The target is bacteriohemerythrin from Candidatus Caldatribacterium, a member of a family of oxygen-binding iron proteins. The sequence used here may represent a single domain.

Target sequence: MLEWSDRFATGIAEIDDQHKELFRQVNRLLEACSQGTGKTLLPEIFDFLGKYAVEHFATEERYMERYGYSGLAEHRKVHQEFVQTFLQFRQQAEAQGPGVHLVVQVNKVLVDWLKNHILKMDQEMGKFLQQALKG

The binding site is mostly helical and is addressed by a 67-residue minibinder.

Starting binder sequence: NEELENPVAAFEVRKYAWEQLGGDDSMRKEFIEFIRRAIKRLKESGDPKYEDVIKEMEEKLKELENQ

Predicted structure:
């Protein structure tokens, strides 16, 4: 199982709480894949990701806009790309049924999101926001 | 058929997560135990199409045990 640690923390409580919930869902999908139930769980994961894209990305973008973070446009692009990928996966599941191949693809995309967005882009954002909030 | 595809898929995903994010000792132990169970299930099937993935699993197991 993936374990939440301080390396994932942005230092912004509202953002970190939402990231922790994503961690829980990624762990659920990893465990379900190991037990052979990933196809059954996938619709619940898509429901979560739909809410995540609306609420979490809006939260991050609101903080970045309010405090003038220069990386806002890049974050919006990456957020939009994630939404496109999620929509394509959901359409595949609706057309063909959720399969083991799709479970693997979804898992890998979520792992990449943790590594490339949360551990990199969001850490840089968090350093800026922590300083701005002190002011 | 589908039951044997699940251990292979789960191995692929857990290996990817480990390679991209790393993990603590608890994660390493869980992955080791998963791999041992997966190898056992695939070998018990007797199906030669799993020979290559079993070898990959055995190599990863050795790597994880040496950390």
């Amino acid at each position: 199982m993936l374990e939440w640690s301080d390396r994932f923390a942005t230092g912004i409580a509202e953002i970190d709480d939402q990231h922790k919930e994503l961690f829980r869902q990624v762990n659920r999908l990893l465990e379900a894949c190991s037990q052979g139930t990933g196809k059954t769980l996938l619709p619940e994961i898509f429901d979560f990701l739909g809410k995540y894209a609306v609420e979490h990305f809006a939260t991050e973008e609101r903080y970045m806009e309010r405090y003038g973070y220069s990386g806002l446009a890049e974050h919006r692009k990456v957020h939009q790309e994630f939404v496109q990928t999620f929509l394509q996966f959901r359409q595949q599941a609706e057309a063909q049924g959720p399969g083991v191949h799709l479970v693997v693809q979804v898992n890998k995309v979520l792992v990449d999101w943790l590594k490339n967005h949360i551990l990199k882009m969001d850490q840089e954002m968090g350093k800026f926001l922590q300083q701005a909030l002190k002011g | 058929n589908e039951e044997l595809e699940n251990p292979v898929a789960a191995f692929e995903v857990r290996k990817y997560a480990w390679e991209q994010l790393g993990g603590d000792d608890s994660m390493r132990k869980e992955f080791i135990e998963f791999i041992r169970r997966a190898i056992k299930r695939l070998k018990e099937s007797g199906d030669p199409k799993y020979e290559d993935v079993i070898k990959e699993m055995e190599e990863k197991l050795k790597e994880l045990e040496n950390q």

The target offers hydrophobic side chains such as Leu30, Val104, Val111 and Leu114, interspersed with polar ones such as Ser34, Asn107, Asp112 and Lys115. Its N-terminal loop, including Met1 and Leu2, borders the site. All structures and outcomes here come from computed models and scores, not from measurements. Each mutant carries one or more swaps in the binder and is compared with the baseline, the best design up to that point.

## Mutant 1: E2Q, L21N

In the starting binder, Glu2 forms a salt bridge with the target's Lys39. The binder's Leu21, in a loop, nestles among target residues Leu2, Val111, Leu114 and Lys115, while its backbone hydrogen bonds to Arg7. With E2Q and L21N, predicted affinity falls sharply. The model cannot place this mutant reliably. Losing either the charge pair or the hydrophobic contact could be responsible.

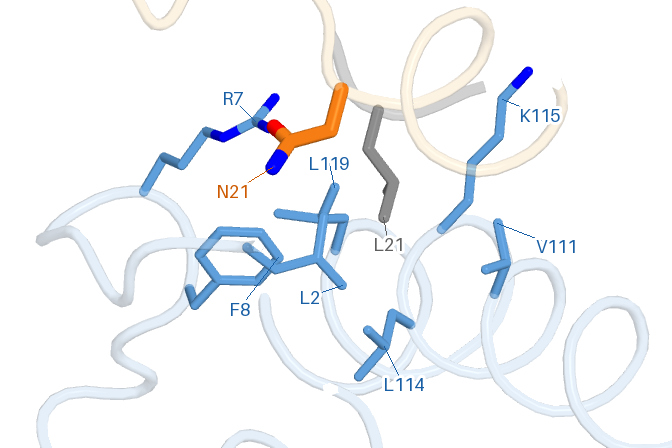
L21N laid onto the baseline pose near target Leu2, Val111 and Leu114, with the old side chain gray, the new one orange and target residues blue. Dashes in these pictures mark polar contacts in a single prediction; the discussion ignores those that don't recur across predictions.

## Mutant 2: N6I, A10V, L21F

On the binder's first helix, Asn6 rests against the target's Gly36, and Ala10 against its Cys33 and Ser34. Both become branched hydrophobic residues, while Leu21 becomes aromatic. The predicted effect is strongly negative, and no dependable pose emerges. Added bulk may crowd closely fitted surfaces, though the swaps cannot be judged separately.

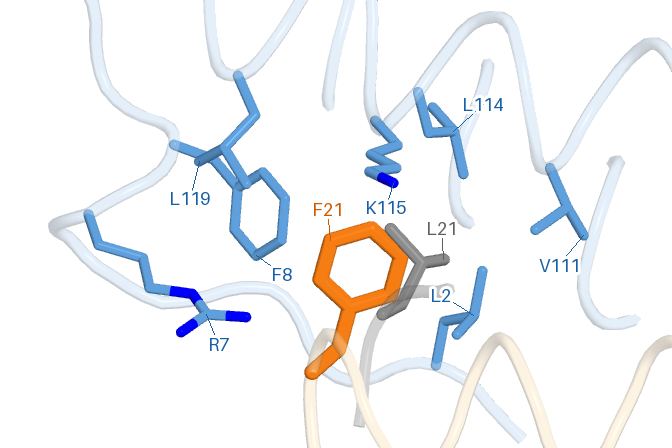
L21F beside target Leu2, Phe8, Val111 and Leu114.

## Mutant 3: A17I, L21F

Here L21F accompanies the enlargement of binder Ala17, which touches the target's Val111. This mutant is far inferior by the score. Yet Ile17 adds contact with target Leu2, and Phe21 reaches target Phe8 and Leu119. The backbone hydrogen bond to target Arg7 disappears, although binder Gln20 gains one to Lys115, and binder Met27 loses touch with target Leu2. These contacts do not readily explain so large a drop, but they show that touching more residues need not mean fitting better.

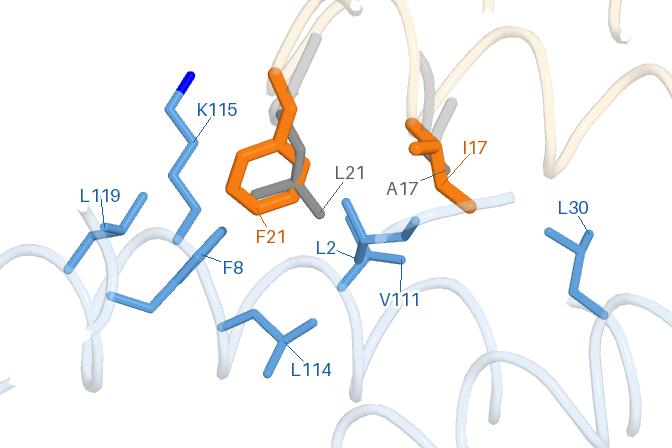
L21F and A17I near target Leu2, Phe8, Val111 and Leu119.

## Mutant 4: A10K, L21M

A long, charged lysine replaces binder Ala10 against the target's Cys33 and Ser34, and methionine replaces Leu21 in its hydrophobic patch. Predicted affinity falls steeply, leaving the binding geometry uncertain. Lysine may lack room, or flexible methionine may fill the patch less well than leucine.

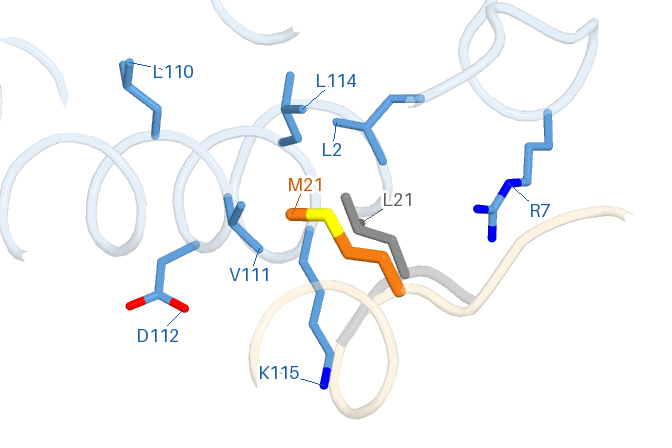
L21M laid onto the baseline pose near target Leu2, Val111 and Leu114.

## Mutant 5: A10F, Q20Y, M27V

Besides Ala10, this mutant changes binder Gln20, which touches target Val111 and hydrogen bonds to Lys115, and Met27, which reaches from the second helix to target Leu2. By the score it is much inferior, and its placement is unreliable. Rings at positions 10 and 20 may be too bulky, or valine too short at 27.

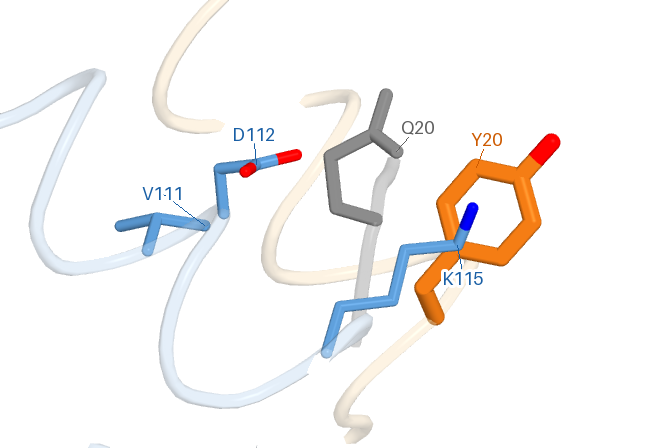
Q20Y beside target Val111, Asp112 and Lys115.

## Mutant 6: E5Q, Y16R

Binder Glu5 only grazes the target's Val100, whereas Tyr16 lies across target Lys108, Val111 and Asp112 and hydrogen bonds to the aspartate. Swapping both has a large negative predicted effect, with no convincing pose. Tyrosine is the likelier loss: arginine could pair with Asp112, but it lacks the ring and brings positive charge near Lys108.

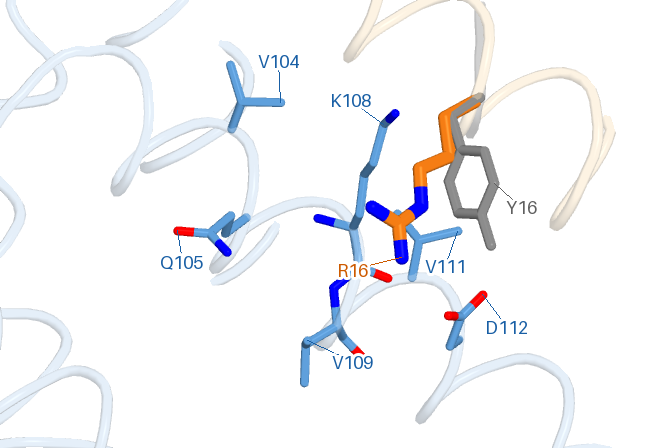
Y16R laid onto the baseline pose near target Lys108, Val111 and Asp112.

## Mutant 7: E2L, N6H, L21H

These swaps alter the binder residues that meet the target's Lys39, its Gly36 and the patch around its Leu114, respectively. Predicted affinity falls a long way, and the model settles on no clear arrangement. Leucine cannot form the salt bridge, and polar histidine may suit the patch poorly, but neither effect is isolated.

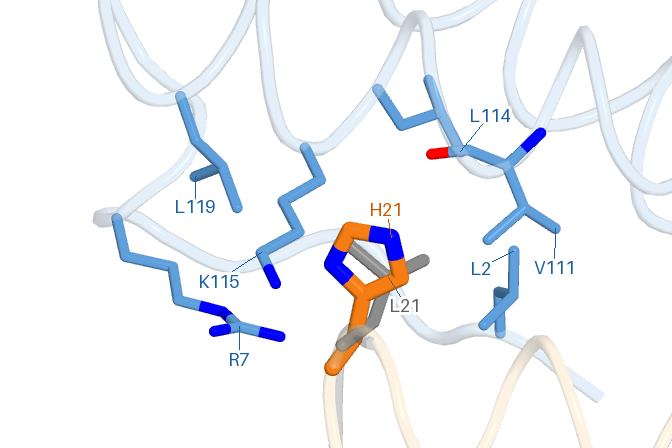
L21H laid onto the baseline pose near target Leu2, Val111 and Leu114.

## Mutant 8: L21N

The swap from the first mutant now appears alone, replacing the leucine that sits among target Leu2, Val111 and Leu114. The predicted effect is severely negative, with no trustworthy pose. L21N is therefore enough to account for the first mutant's drop, which leaves E2Q unjudged. Asparagine resembles leucine in shape, so the likely problem is polarity: its amide would give up water for a largely hydrophobic surface.

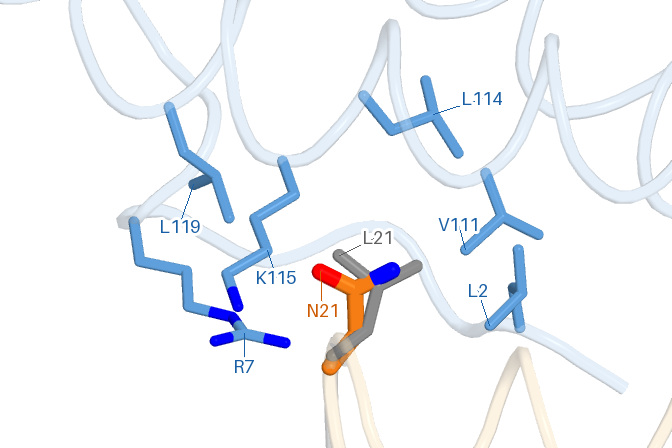
L21N laid onto the baseline pose near target Leu2, Arg7, Val111 and Leu114.

## Mutant 9: R14E, Y16V, D24V

Binder Arg14 hydrogen bonds to the target's Ser34, Tyr16 bonds to its Asp112, and the loop residue Asp24 makes no lasting contact. Replacing all three gives a design far inferior by the score, which cannot be docked with confidence. Valine has neither tyrosine's reach nor its hydroxyl, and the new glutamate might be repelled by target Glu31.

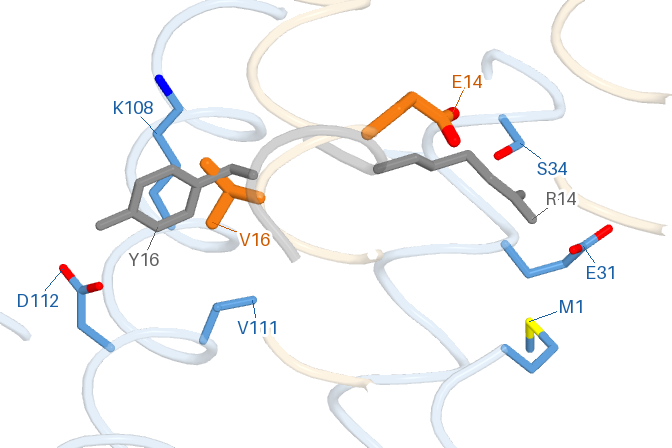
R14E and Y16V laid onto the baseline pose near target Glu31, Ser34, Val111 and Asp112.

## Mutant 10: N6D

This swap turns the amide of binder Asn6, next to the target's Gly36, into a carboxylate. Predicted affinity is essentially unchanged, and the baseline keeps its asparagine. Asp6 makes the same contact, suggesting that this spot accepts a negative charge when size and shape are preserved.

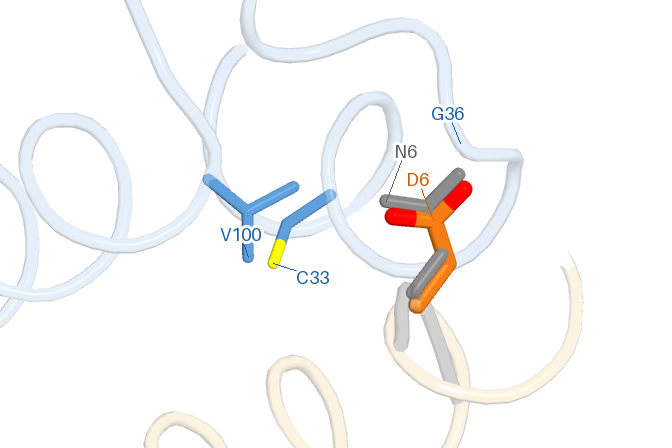
N6D beside target Cys33, Gly36 and Val100.

## Mutant 11: E2L, Y16W

Leucine replaces binder Glu2, the partner of target Lys39, and tryptophan replaces Tyr16, the partner of target Asp112. The predicted effect is heavily negative, and the pose is unresolved. Tryptophan remains aromatic but is larger and positions its hydrogen-bond donor differently. That mismatch, the missing salt bridge or both may be at work.

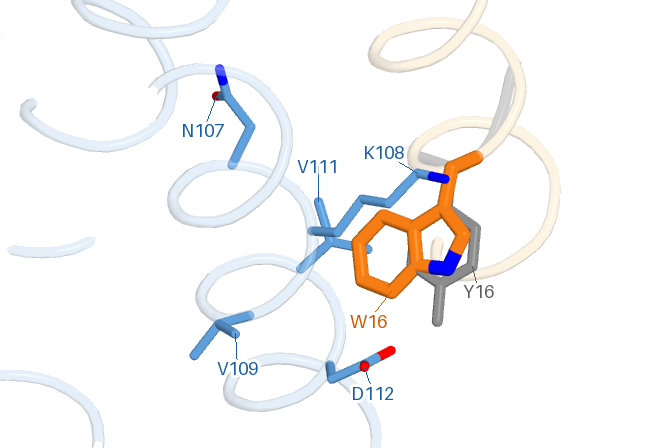
Y16W laid onto the baseline pose near target Lys108, Val111 and Asp112.

## Mutant 12: A9R, L21I

Binder Ala9 lightly brushes the target's Cys33, Val100 and Val104. It becomes arginine, while Leu21, against target Val111 and Leu114, becomes its isomer. Predicted affinity falls markedly, and no reliable complex is obtained. A large cation may fit badly beside the valines, or isoleucine's branch near the backbone may distort the contact at 21.

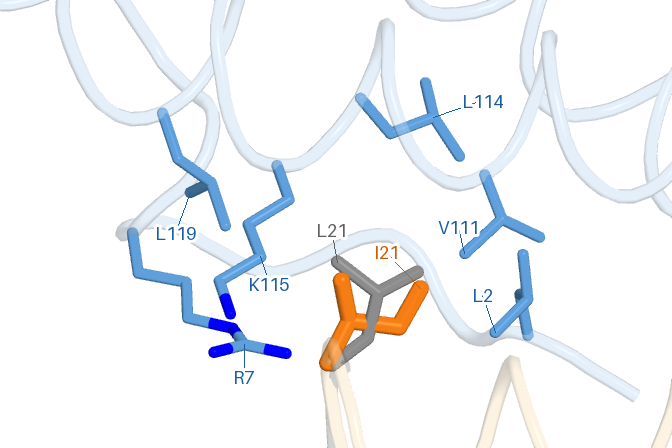
L21I laid onto the baseline pose near target Leu2, Val111 and Leu114.

## Mutant 13: A9F, M27I

Binder Ala9, near the target's valines, now becomes phenylalanine, and Met27, against target Leu2, becomes isoleucine. The pair proves much inferior by the score, with an uncertain placement. Both swaps are hydrophobic, so shape is the likelier issue: too much bulk at 9, or too little reach at 27.

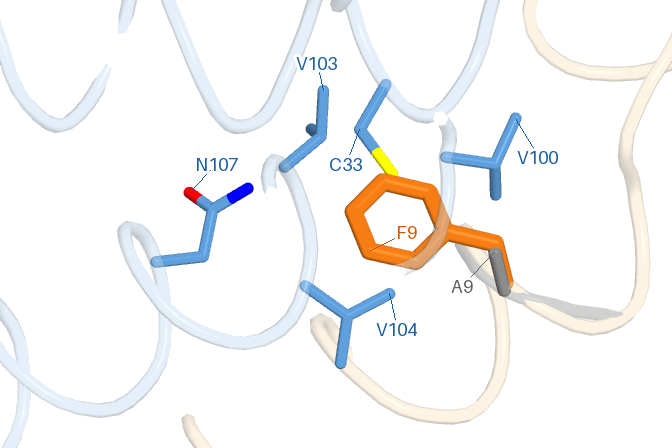
A9F laid onto the baseline pose near target Cys33, Val100 and Val104.

## Mutant 14: E12R, D24K

Two binder charges are reversed, at Glu12, which forms a salt bridge with target Lys108, and at Asp24, which has no steady partner. Predicted affinity falls substantially, and the model finds no firm pose. Arg12 would face a like charge, a plausible cause, although D24K may contribute.

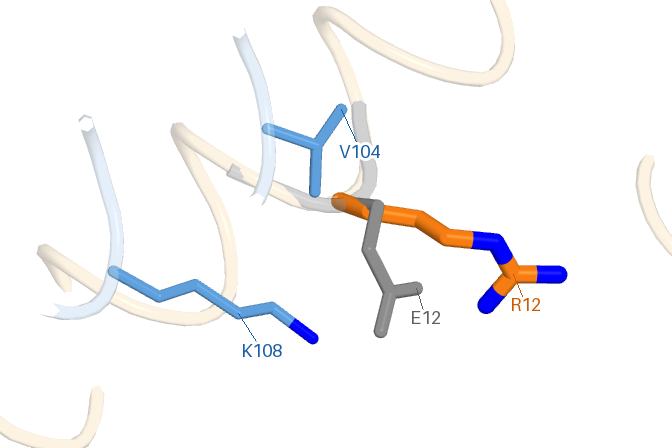
E12R laid onto the baseline pose near target Val104 and Lys108.

## Mutant 15: A17T

Binder Ala17, against the target's Val111, gains a methyl group and a hydroxyl. Predicted affinity rises, and this mutant becomes the baseline.

Thr17 keeps the Val111 contact, reaches target Leu30 and hydrogen bonds to target Asn107. Nearby, binder Val13 gains contact with target Cys33 and a backbone hydrogen bond to Asn107. Threonine probably suits this mixed surface because it serves both hydrophobic and polar neighbors with little bulk, which the isoleucine of mutant 3 could not do. The gain comes despite some lost contacts, including the salt bridge from binder Glu12 to target Lys108, so that bridge appears dispensable.

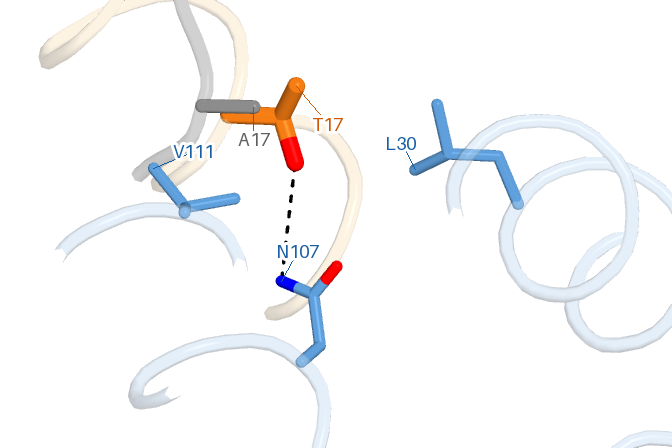
A17T among target Leu30, Asn107 and Val111.

## Mutant 16: A10G, R14F, G22E

In the Thr17 baseline, binder Ala10 touches target Cys33, Arg14 hydrogen bonds to target Ser34, and Gly22 skims target Leu2. The predicted effect of swapping all three is positive, and they are carried forward together.

Phe14 lies against the target's Leu30 and Ser34, while Gly10 and Glu22 make only glancing contact with its Cys33 and Arg7, respectively. Binder Met27 now reaches Leu30, and binder Arg37 takes over hydrogen bonding to Ser34. Better hydrophobic cover of Leu30 is a plausible explanation, though no swap can be credited alone.

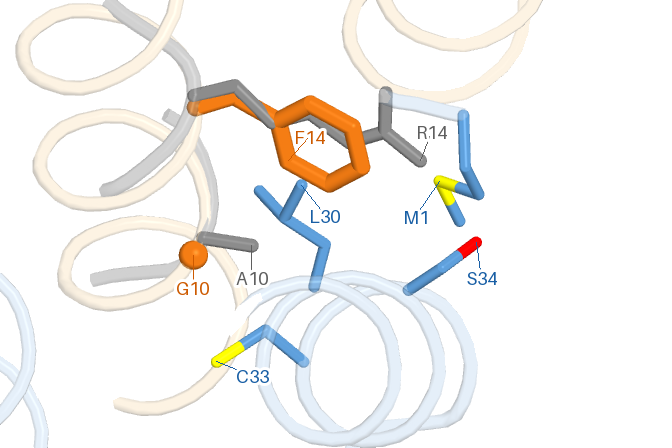
R14F and A10G beside target Leu30, Cys33 and Ser34.

## Mutant 17: P7A, M27F

Binder Pro7, in the first helix, has no regular contact with the target, and Met27 now touches target Leu30. With both swapped, the design is superior by the score and becomes the baseline.

Phe27 spans the target's Met1, Leu2 and Leu30. Binder Thr17 also picks up target Leu2, and binder Asp24 meets target Glu3 despite their like charges. The broad ring may join the target's N-terminal loop and helix into one hydrophobic contact surface. Ala7 stays out of contact but could help by favoring a regular helix.

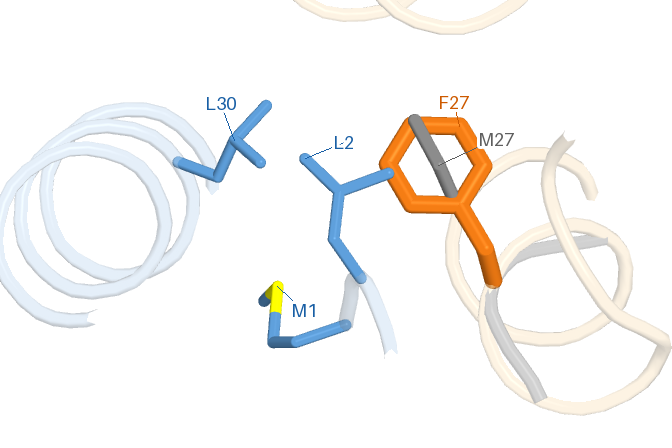
M27F against target Met1, Leu2 and Leu30.

## Mutant 18: V13L, F27V

Binder Val13, which touches target Cys33, Val104 and Asn107, is lengthened, while Phe27, against target Met1, Leu2 and Leu30, is shortened. Predicted affinity falls greatly, so neither swap is kept.

Leu13 adds the target's Leu30 and Val103 but loses the backbone hydrogen bond to Asn107, and Val27 retains only Leu2. Binder Phe14 also loses target Leu30, and binder Leu21 loses target Leu114. Removing the ring may loosen the hydrophobic cluster, consistent with the earlier drops involving valine or isoleucine at 27, though Leu13 could also be pushing the helix out of place.

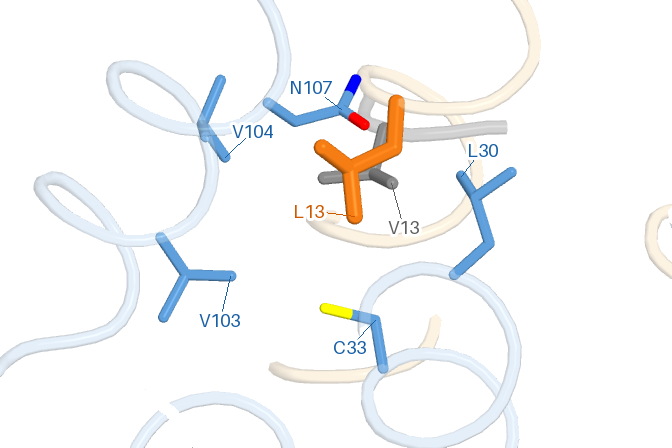
V13L among target Leu30, Cys33, Val103, Val104 and Asn107.

## What the target favors

The best design is mutant 17, which carries P7A, A10G, R14F, A17T, G22E and M27F. It is far superior to the starting binder by the score, and its interface is predicted with confidence.

Final binder sequence: NEELENAVAGFEVFKYTWEQLEGDDSFRKEFIEFIRRAIKRLKESGDPKYEDVIKEMEEKLKELENQ

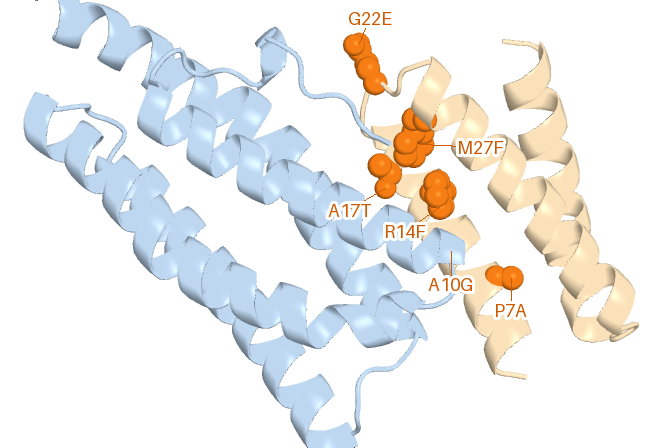
The final complex, with the target pale blue, the binder pale orange and side chains that differ from the start shown as orange spheres.

The predictions favor a closely fitted hydrophobic center. Binder Leu21 covers the target's Leu2, Val111 and Leu114, Phe14 and Phe27 converge on its Leu30, and Val13 fits between its Cys33 and Val104. Polar groups are favored where they have partners: binder Thr17 with target Asn107, Tyr16 with Asp112, Gln20 with Lys115, Arg37 with Ser34 and Glu2 with Lys39. Binder position 6 accepts either asparagine or aspartate.

The firmest lessons, from single swaps, are to use the small, partly polar threonine at binder position 17 and to keep asparagine out of position 21. Combined swaps give less certain advice: retain leucine at 21 and tyrosine at 16, keep positions 9 and 10 small, and avoid a positive charge at 12 or a short, branched side chain at 27.